# Reading the interface of a minibinder for a ribosomal RNA methyltransferase

The starting design is a 63-residue minibinder modelled against ribosomal RNA small subunit methyltransferase E. Its first strand pairs with a target strand through backbone hydrogen bonds, while its helix lies across strand residues and reaches the nearby loops.

Target sequence: MQFVYHSHAGEETLHVDVKAYEHLFKVRRIGIGMTLFWRNAVDDILYEYVIESIGKKEALLRLTHPTYAPVFSARSLHVGWSIVDPKIVEKTLPMLNELGVEKMTFFYAEFSQKQFKLDRERMERIVINSSQQCGRSRLMRFEMLPNLKAFLSAYPEATIIDFSERKLTAHDDVRTLVVGPEGGFSDKERAMFDAHRILGLSCSSILRSETAVTAAVSKILA

Starting binder: LSFNFSFKELEPDDKGQKIMELTIVVNGKETKRIIPYSEYKRILAALVAIGEAVEEINRAARR

Modelled complex:
Amino acid sequence: MQFVYHSHAGEETLHVDVKAYEHLFKVRRIGIGMTLFWRNAVDDILYEYVIESIGKKEALLRLTHPTYAPVFSARSLHVGWSIVDPKIVEKTLPMLNELGVEKMTFFYAEFSQKQFKLDRERMERIVINSSQQCGRSRLMRFEMLPNLKAFLSAYPEATIIDFSERKLTAHDDVRTLVVGPEGGFSDKERAMFDAHRILGLSCSSILRSETAVTAAVSKILA
Amino acid sequence: LSFNFSFKELEPDDKGQKIMELTIVVNGKETKRIIPYSEYKRILAALVAIGEAVEEINRAARR
């Protein structure tokens, strides 16, 4: 079920800034007496509100029908993704959000370009917009760590997606996976891996980093 | 284990008090109760906590 996000969804009266939500009032022309579905994306409740008034700066909505409607993946998956071009990250996030990734941790691998800076606020807005369209009831969480060593120290059970005779399957009990940048992991970084935690993808071609992360996630969550 | 719930705003009671109809569904079996709006937030919080526990149980079973 598509919804409109508001952090205060659940209050008896919802105060909606008309400028911040002008798409609803000016493009979609939602008016008094009409209803919409809202979520705060924390409590898994789908809130139905009726529009009571639309002022110059503020619309007032009345809560009519809160329903428990969790929408998230049957499996929990945490993804460590080496920093690549922020534009590529931002394009990929809606797909990972739809697939149901619970948490994204970004870090600089040796072959990550150090000038790439991820914009957390923009990534949060992207996953909010994606969730409004796909109906996901809880927001993806974000974390930053400095490097692969820090990631593996925090998440020692992580599965590494890299070249291996052993291939990732849907039956693998993977809860955390990690994917390298376009140039892969360096020899020094590969020396940190336990060989039994490295799983490959079954593709015969070389995958871009965003393709590898999406394919691995799809194998586990879809 | 299936667990769902919803609240529906009703017309005020004969004393003008705001009331809601609570519907709870467990494994397809529906129970309805009228509650005063003053209880809504407390009951909502309790039912959300139950829903989260049910989802955790269902996720563990699917592993």
């Amino acid at each position: 079920m598509q919804f409109v996000y508001h952090s205060h969804a659940g209050e008896e009266t919802l105060h909606v800034d008309v400028k911040a939500y002008e798409h609803l009032f000016k493009v979609r022309r939602i008016g008094i007496g009409m209803t919409l579905f809202w979520r705060n994306a924390v409590d898994d409740i789908l809130y139905e509100y009726v529009i009571e008034s639309i002022g110059k700066k503020e619309a007032l909505l009345r809560l009519t029908h809160p329903t428990y409607a969790p929408v998230f993946s049957a499996r929990s998956l945490h993804v460590g993704w080496s920093i690549v071009d922020p534009k590529i990250v931002e394009k990929t996030l809606p797909m990972l959000n739809e697939l149901g990734v619970e948490k994204m941790t970004f870090f600089y691998a040796e072959f990550s370009q150090k000038q790439f800076k991820l914009d957390r606020e923009r990534m949060e807005r992207i996953v909010i917009n994606s969730s409004q369209q796909c109906g996901r009831s809880r927001l993806m969480r974000f974390e930053m760590l400095p490097n692969l060593k820090a990631f593996l120290s925090a998440y020692p059970e992580a599965t590494i997606i890299d070249f291996s005779e052993r291939k990732l399957t849907a039956h693998d009990d993977v809860r955390t996976l990690v994917v390298g940048p376009e140039g892969g992991f360096s020899d020094k970084e590969r020396a940190m891996f336990d060989a039994h935690r490295i799983l490959g993808l079954s593709c015969s071609s070389i995958l871009r980093s965003e393709t590898a992360v999406t394919a691995a996630v799809s194998k586990i969550l879809a | 284990l299936s667990f769902n719930f919803s609240f529906k705003e009703l017309e005020p009671d004969d004393k003008g008090q705001k009331i809601m109809e609570l519907t709870i569904v467990v494994n397809g079996k529906e129970t309805k109760r009228i509650i005063p709006y003053s209880e809504y937030k407390r009951i909502l919080a309790a039912l959300v906590a139950i829903g989260e526990a049910v989802e955790e149980i269902n996720r563990a079973a699917r592993r």

All structures and binding outcomes here are computational estimates, and none has been measured.

## The paired strand and its surroundings

Could Ser6 to Phe give the binder a tighter hold on the target? No, a looser hold is predicted. Ser6, in the first strand, rests against target Thr67. A bulky ring may fit poorly there, but the mutant cannot be placed reliably.

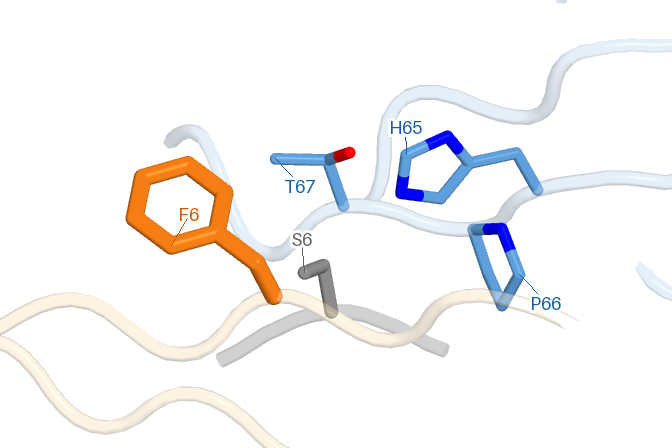
Ser6 to Phe, with the old side chain gray, the new one orange and target His65, Pro66 and Thr67 blue. Throughout, dashed lines are the polar contacts of just the one model drawn; a bond that most other predictions lack is treated as absent in the text.

Which direction does binding move with Arg59 to Val? Downward, by prediction. This helix arginine touches target Phe72 and Ser76 and hydrogen-bonds to the Ser73 backbone. The mutant's pose is uncertain, but valine lacks both the reach and the side-chain donors.

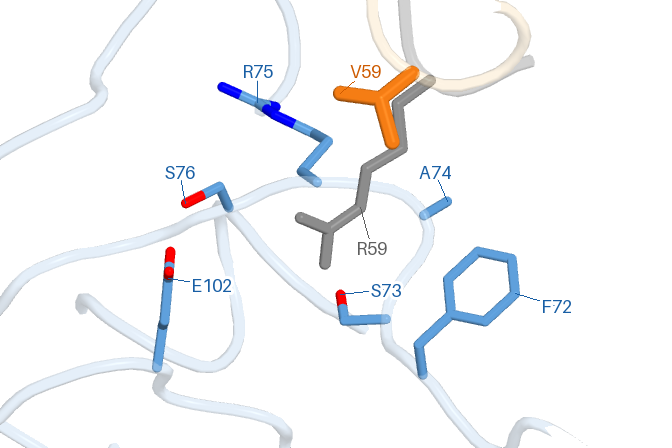
Arg59 to Val, with target Phe72 through Ser76 and Glu102.

Is the Tyr40 to Trp mutant better, worse or the same as the current lead? Its predicted binding is worse. Tyr40 sits on the helix against target Leu63 and Pro66. Tryptophan may be too large, though there is no dependable pose to confirm it.

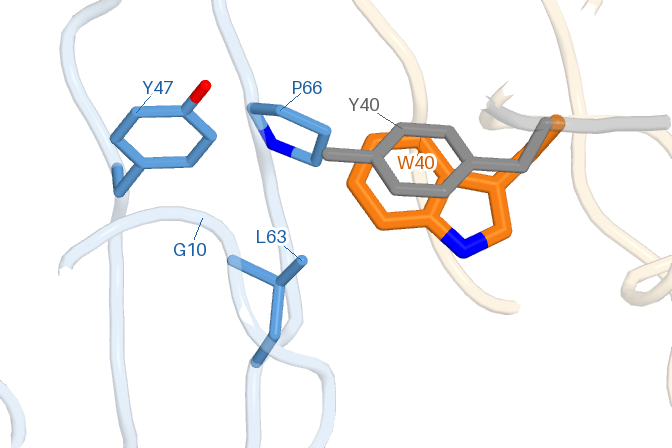
Tyr40 to Trp, with target Gly10, Tyr47, Leu63 and Pro66.

Would Phe7 to Leu hurt the binder's grip? Yes, it is expected to weaken binding. Strand residue Phe7 lies against target Pro66, and their backbones hydrogen-bond. The mutant's placement is unclear, but proline often favors a flat aromatic face, which leucine lacks.

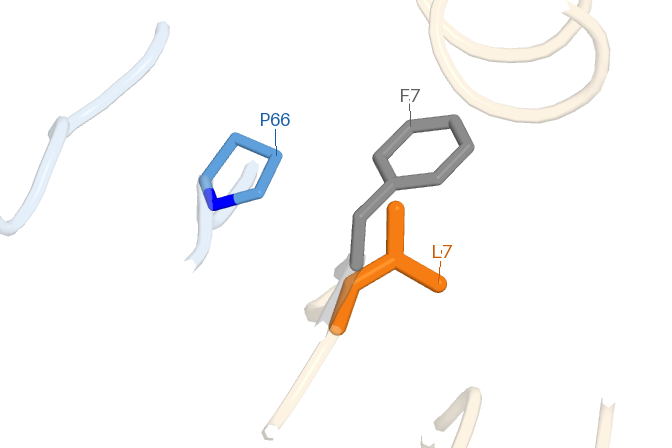
Phe7 to Leu beside target Pro66.

Could Phe7 to Tyr tighten the hold? No, the modelled hold is looser, again without a trustworthy pose. Tyrosine keeps a ring to offer target Pro66, so aromaticity alone seems insufficient. The added hydroxyl may be unwelcome.

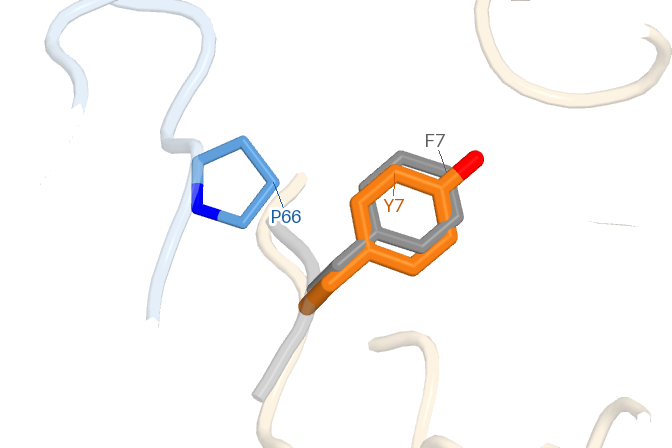
Phe7 to Tyr beside target Pro66.

Which way does binding go with Lys18 to Leu? The prediction moves downward. This loop lysine forms a salt bridge with target Glu12. Losing the charge is a plausible cause, although the mutant's contacts remain unresolved.

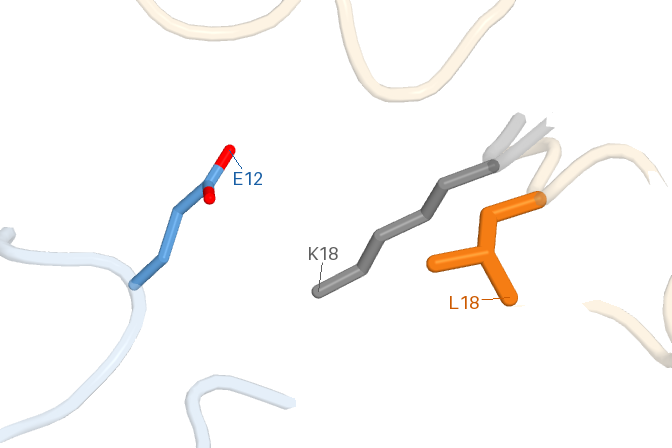
Lys18 to Leu near target Glu12.

Is Phe5 to His better, worse or the same for binding? It is computed to be worse. Strand residue Phe5 nestles against target Ile45 and Tyr68 and pairs with the Tyr68 backbone. No convincing pose emerges, but a smaller, more polar ring probably suits this greasy patch less well. The starting design remains the current lead.

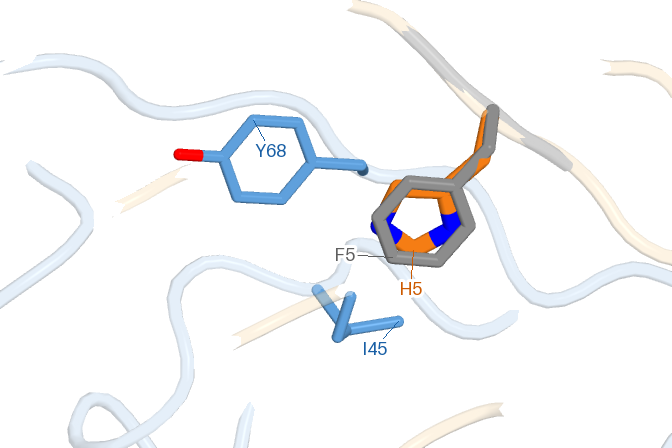
Phe5 to His, laid onto the earlier design's pose, with target Ile45 and Tyr68.

Would Glu9 to Val hurt the grip? No, predicted binding improves greatly, and this mutant becomes the current lead. The strand position gives up its salt bridge with target Arg62 but keeps its packing and backbone hydrogen bond with Thr64. Binder Met20 also comes against target Pro66. Valine's branched side chain favors strands, so it may steady the pairing enough to outweigh the lost bridge.

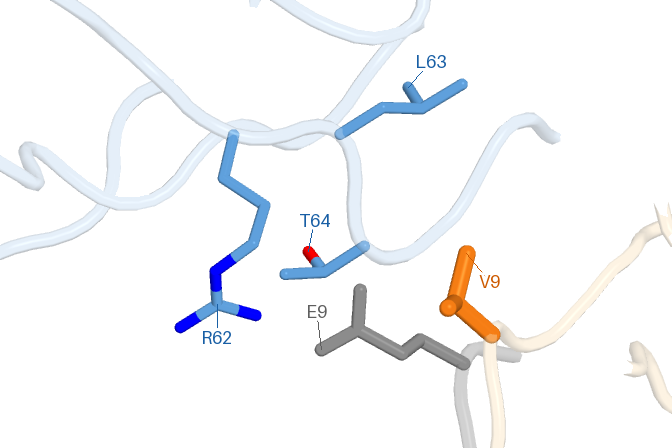
Glu9 to Val, with target Arg62, Leu63 and Thr64.

## The helix tip and the Ile45 patch

Could binder Arg62 to Met give a tighter hold? No, the predicted hold stays similar, and arginine is retained. Near the helix tip, arginine only grazes target Ala74. Methionine makes fuller contact, apparently to little effect.

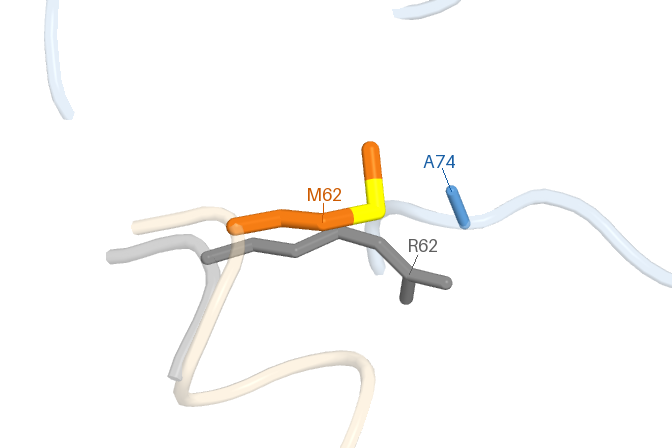
Binder Arg62 to Met beside target Ala74.

Where does binding move with Phe5 to Ala? Downward, in the model. The backbone hydrogen bond to target Tyr68 survives, but the ring's contacts with Ile45 and Tyr68 vanish, and binder Arg59 loses a hydrogen bond to target Ala74. Gains elsewhere, including binder Phe3 against target Tyr68, do not compensate. Together with the histidine result, this suggests a need for a large nonpolar side chain.

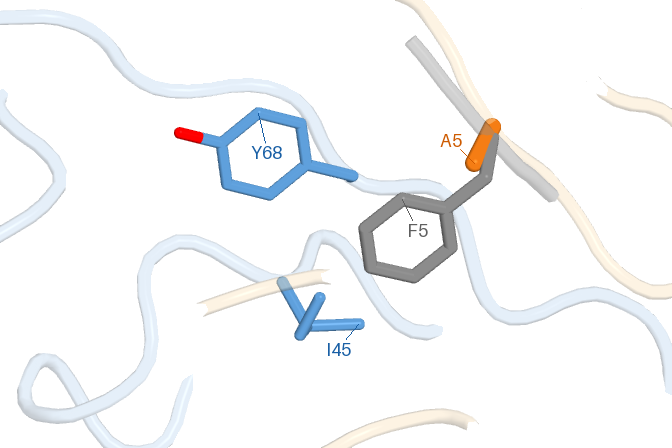
Phe5 to Ala, with target Ile45 and Tyr68.

## The helix face

Is Tyr37 to Met better, worse or the same as the current lead? It is predicted to bind better, and is carried forward with Val9. Either side chain touches target Glu12, so the contact changes lie elsewhere on the helix. Binder Tyr40 gains a hydrogen bond to the target's Gly10 backbone, Leu44 meets target Tyr47, Val48 meets target Asp43, and Glu52 is no longer close to the like charge of target Asp44. Flexible methionine may let the helix settle more comfortably.

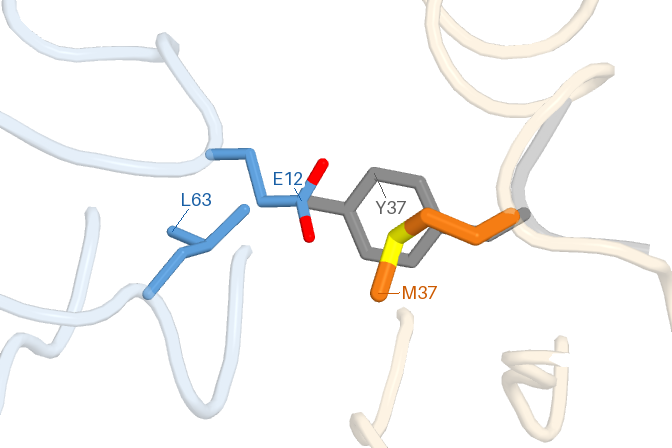
Tyr37 to Met, with target Glu12 and Leu63.

Would Tyr40 to Trp hurt the grip of this lead? Yes, computed binding weakens here too. Tryptophan still touches target Leu63 and Pro66 but loses the hydrogen bond to Gly10. Binder Lys41 loses its salt bridge with target Glu11, and the gains at binder Leu44, Val48 and Glu52 are undone. The larger ring probably disturbs the seating of the helix.

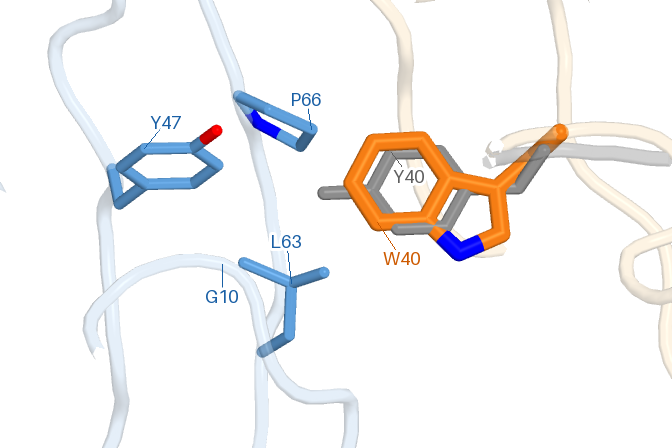
Tyr40 to Trp among target Gly10, Tyr47, Leu63 and Pro66.

Could Glu55 to Arg tighten the binder's hold? Yes, a tighter hold is predicted, making this mutant the current lead. The helix position keeps its contact with target Phe72 and gains a salt bridge with Glu102. Binder Arg59 adds contact with target Ser76 and a hydrogen bond to the Arg75 backbone. These gains seem to outweigh placing a positive charge near target Arg138.

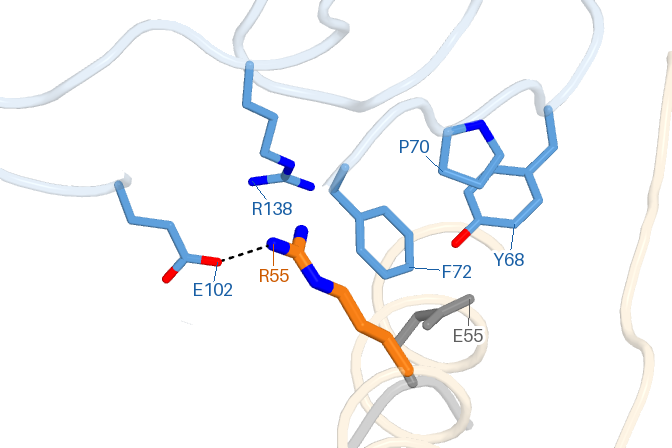
Glu55 to Arg, with target Tyr68, Pro70, Phe72, Glu102 and Arg138.

## Contacts with target Glu12, Tyr68 and Arg138

Which direction does binding take with Lys18 to Arg? Neither; the prediction stays flat, and lysine stays. Both residues form the salt bridge with target Glu12. Set beside the leucine result, this suggests that the positive charge matters more than its carrier.

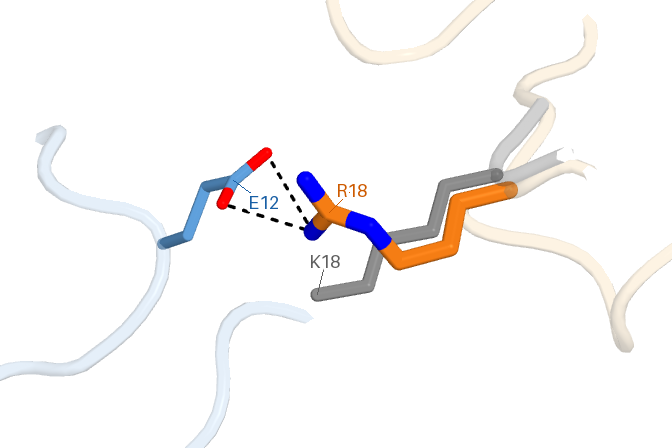
Lys18 to Arg near target Glu12.

Is the Phe3 to Leu mutant better, worse or the same? Its expected binding is about the same, so the lead is unchanged. Both side chains merely brush target Tyr68 from the start of the strand, which probably leaves little to gain or lose.

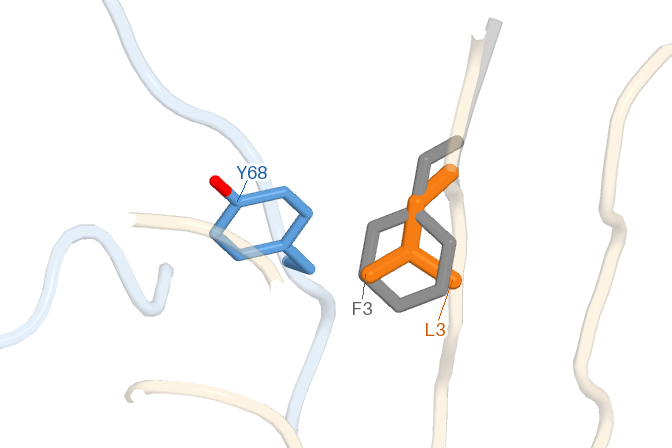
Phe3 to Leu beside target Tyr68.

Would Glu52 to Asp hurt the grip? No, modelled binding holds steady, and the mutation is not kept. The shorter helix side chain preserves the salt bridge with target Arg138, though it stops packing against that residue and sits near negatively charged target Asp44. The bridge may be what counts most here.

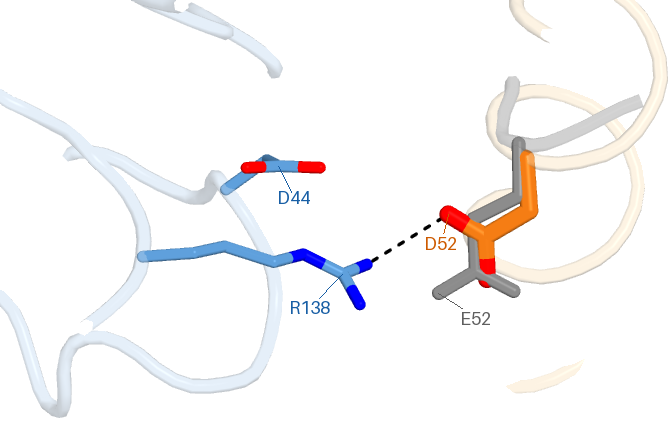
Glu52 to Asp, with target Asp44 and Arg138.

## The whole interface

The best design combines Glu9 to Val, Tyr37 to Met and Glu55 to Arg. It is predicted to bind far better than the start, and its interface is modelled with confidence.

Its sequence: LSFNFSFKVLEPDDKGQKIMELTIVVNGKETKRIIPMSEYKRILAALVAIGEAVREINRAARR

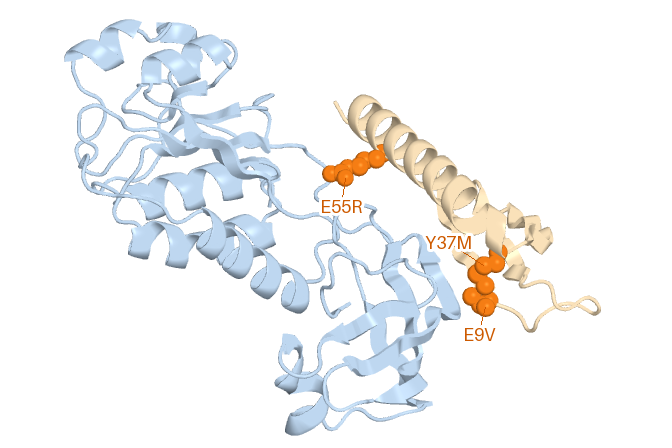
The whole complex, with the target pale blue, the binder pale orange and the changed side chains Val9, Met37 and Arg55 as orange spheres.

What does this target want from a binder? The predictions favor a strand paired with the backbone of target Thr64, Pro66 and Tyr68, carrying phenylalanine at binder positions 5 and 7, a small serine at 6 and a strand-forming valine at 9. On the helix, they favor flexible Met37 and a Tyr40 that both packs and hydrogen-bonds. Nonpolar Leu44 and Val48 cover target Ile45, although no mutant tests them.

Around this core, the predictions favor complementary charges: a positive residue at binder position 18 for target Glu12, and arginines at 55 and 59 for target Glu102 and the loop around Phe72. Either acidic residue at 52 can pair with target Arg138, and binder positions 3 and 62 tolerate the mutations tried. The predictions argue against extra bulk at 6 or 40, replacing the phenylalanine at 5 or 7, and trading the charge at 18 or 59 for a nonpolar side chain.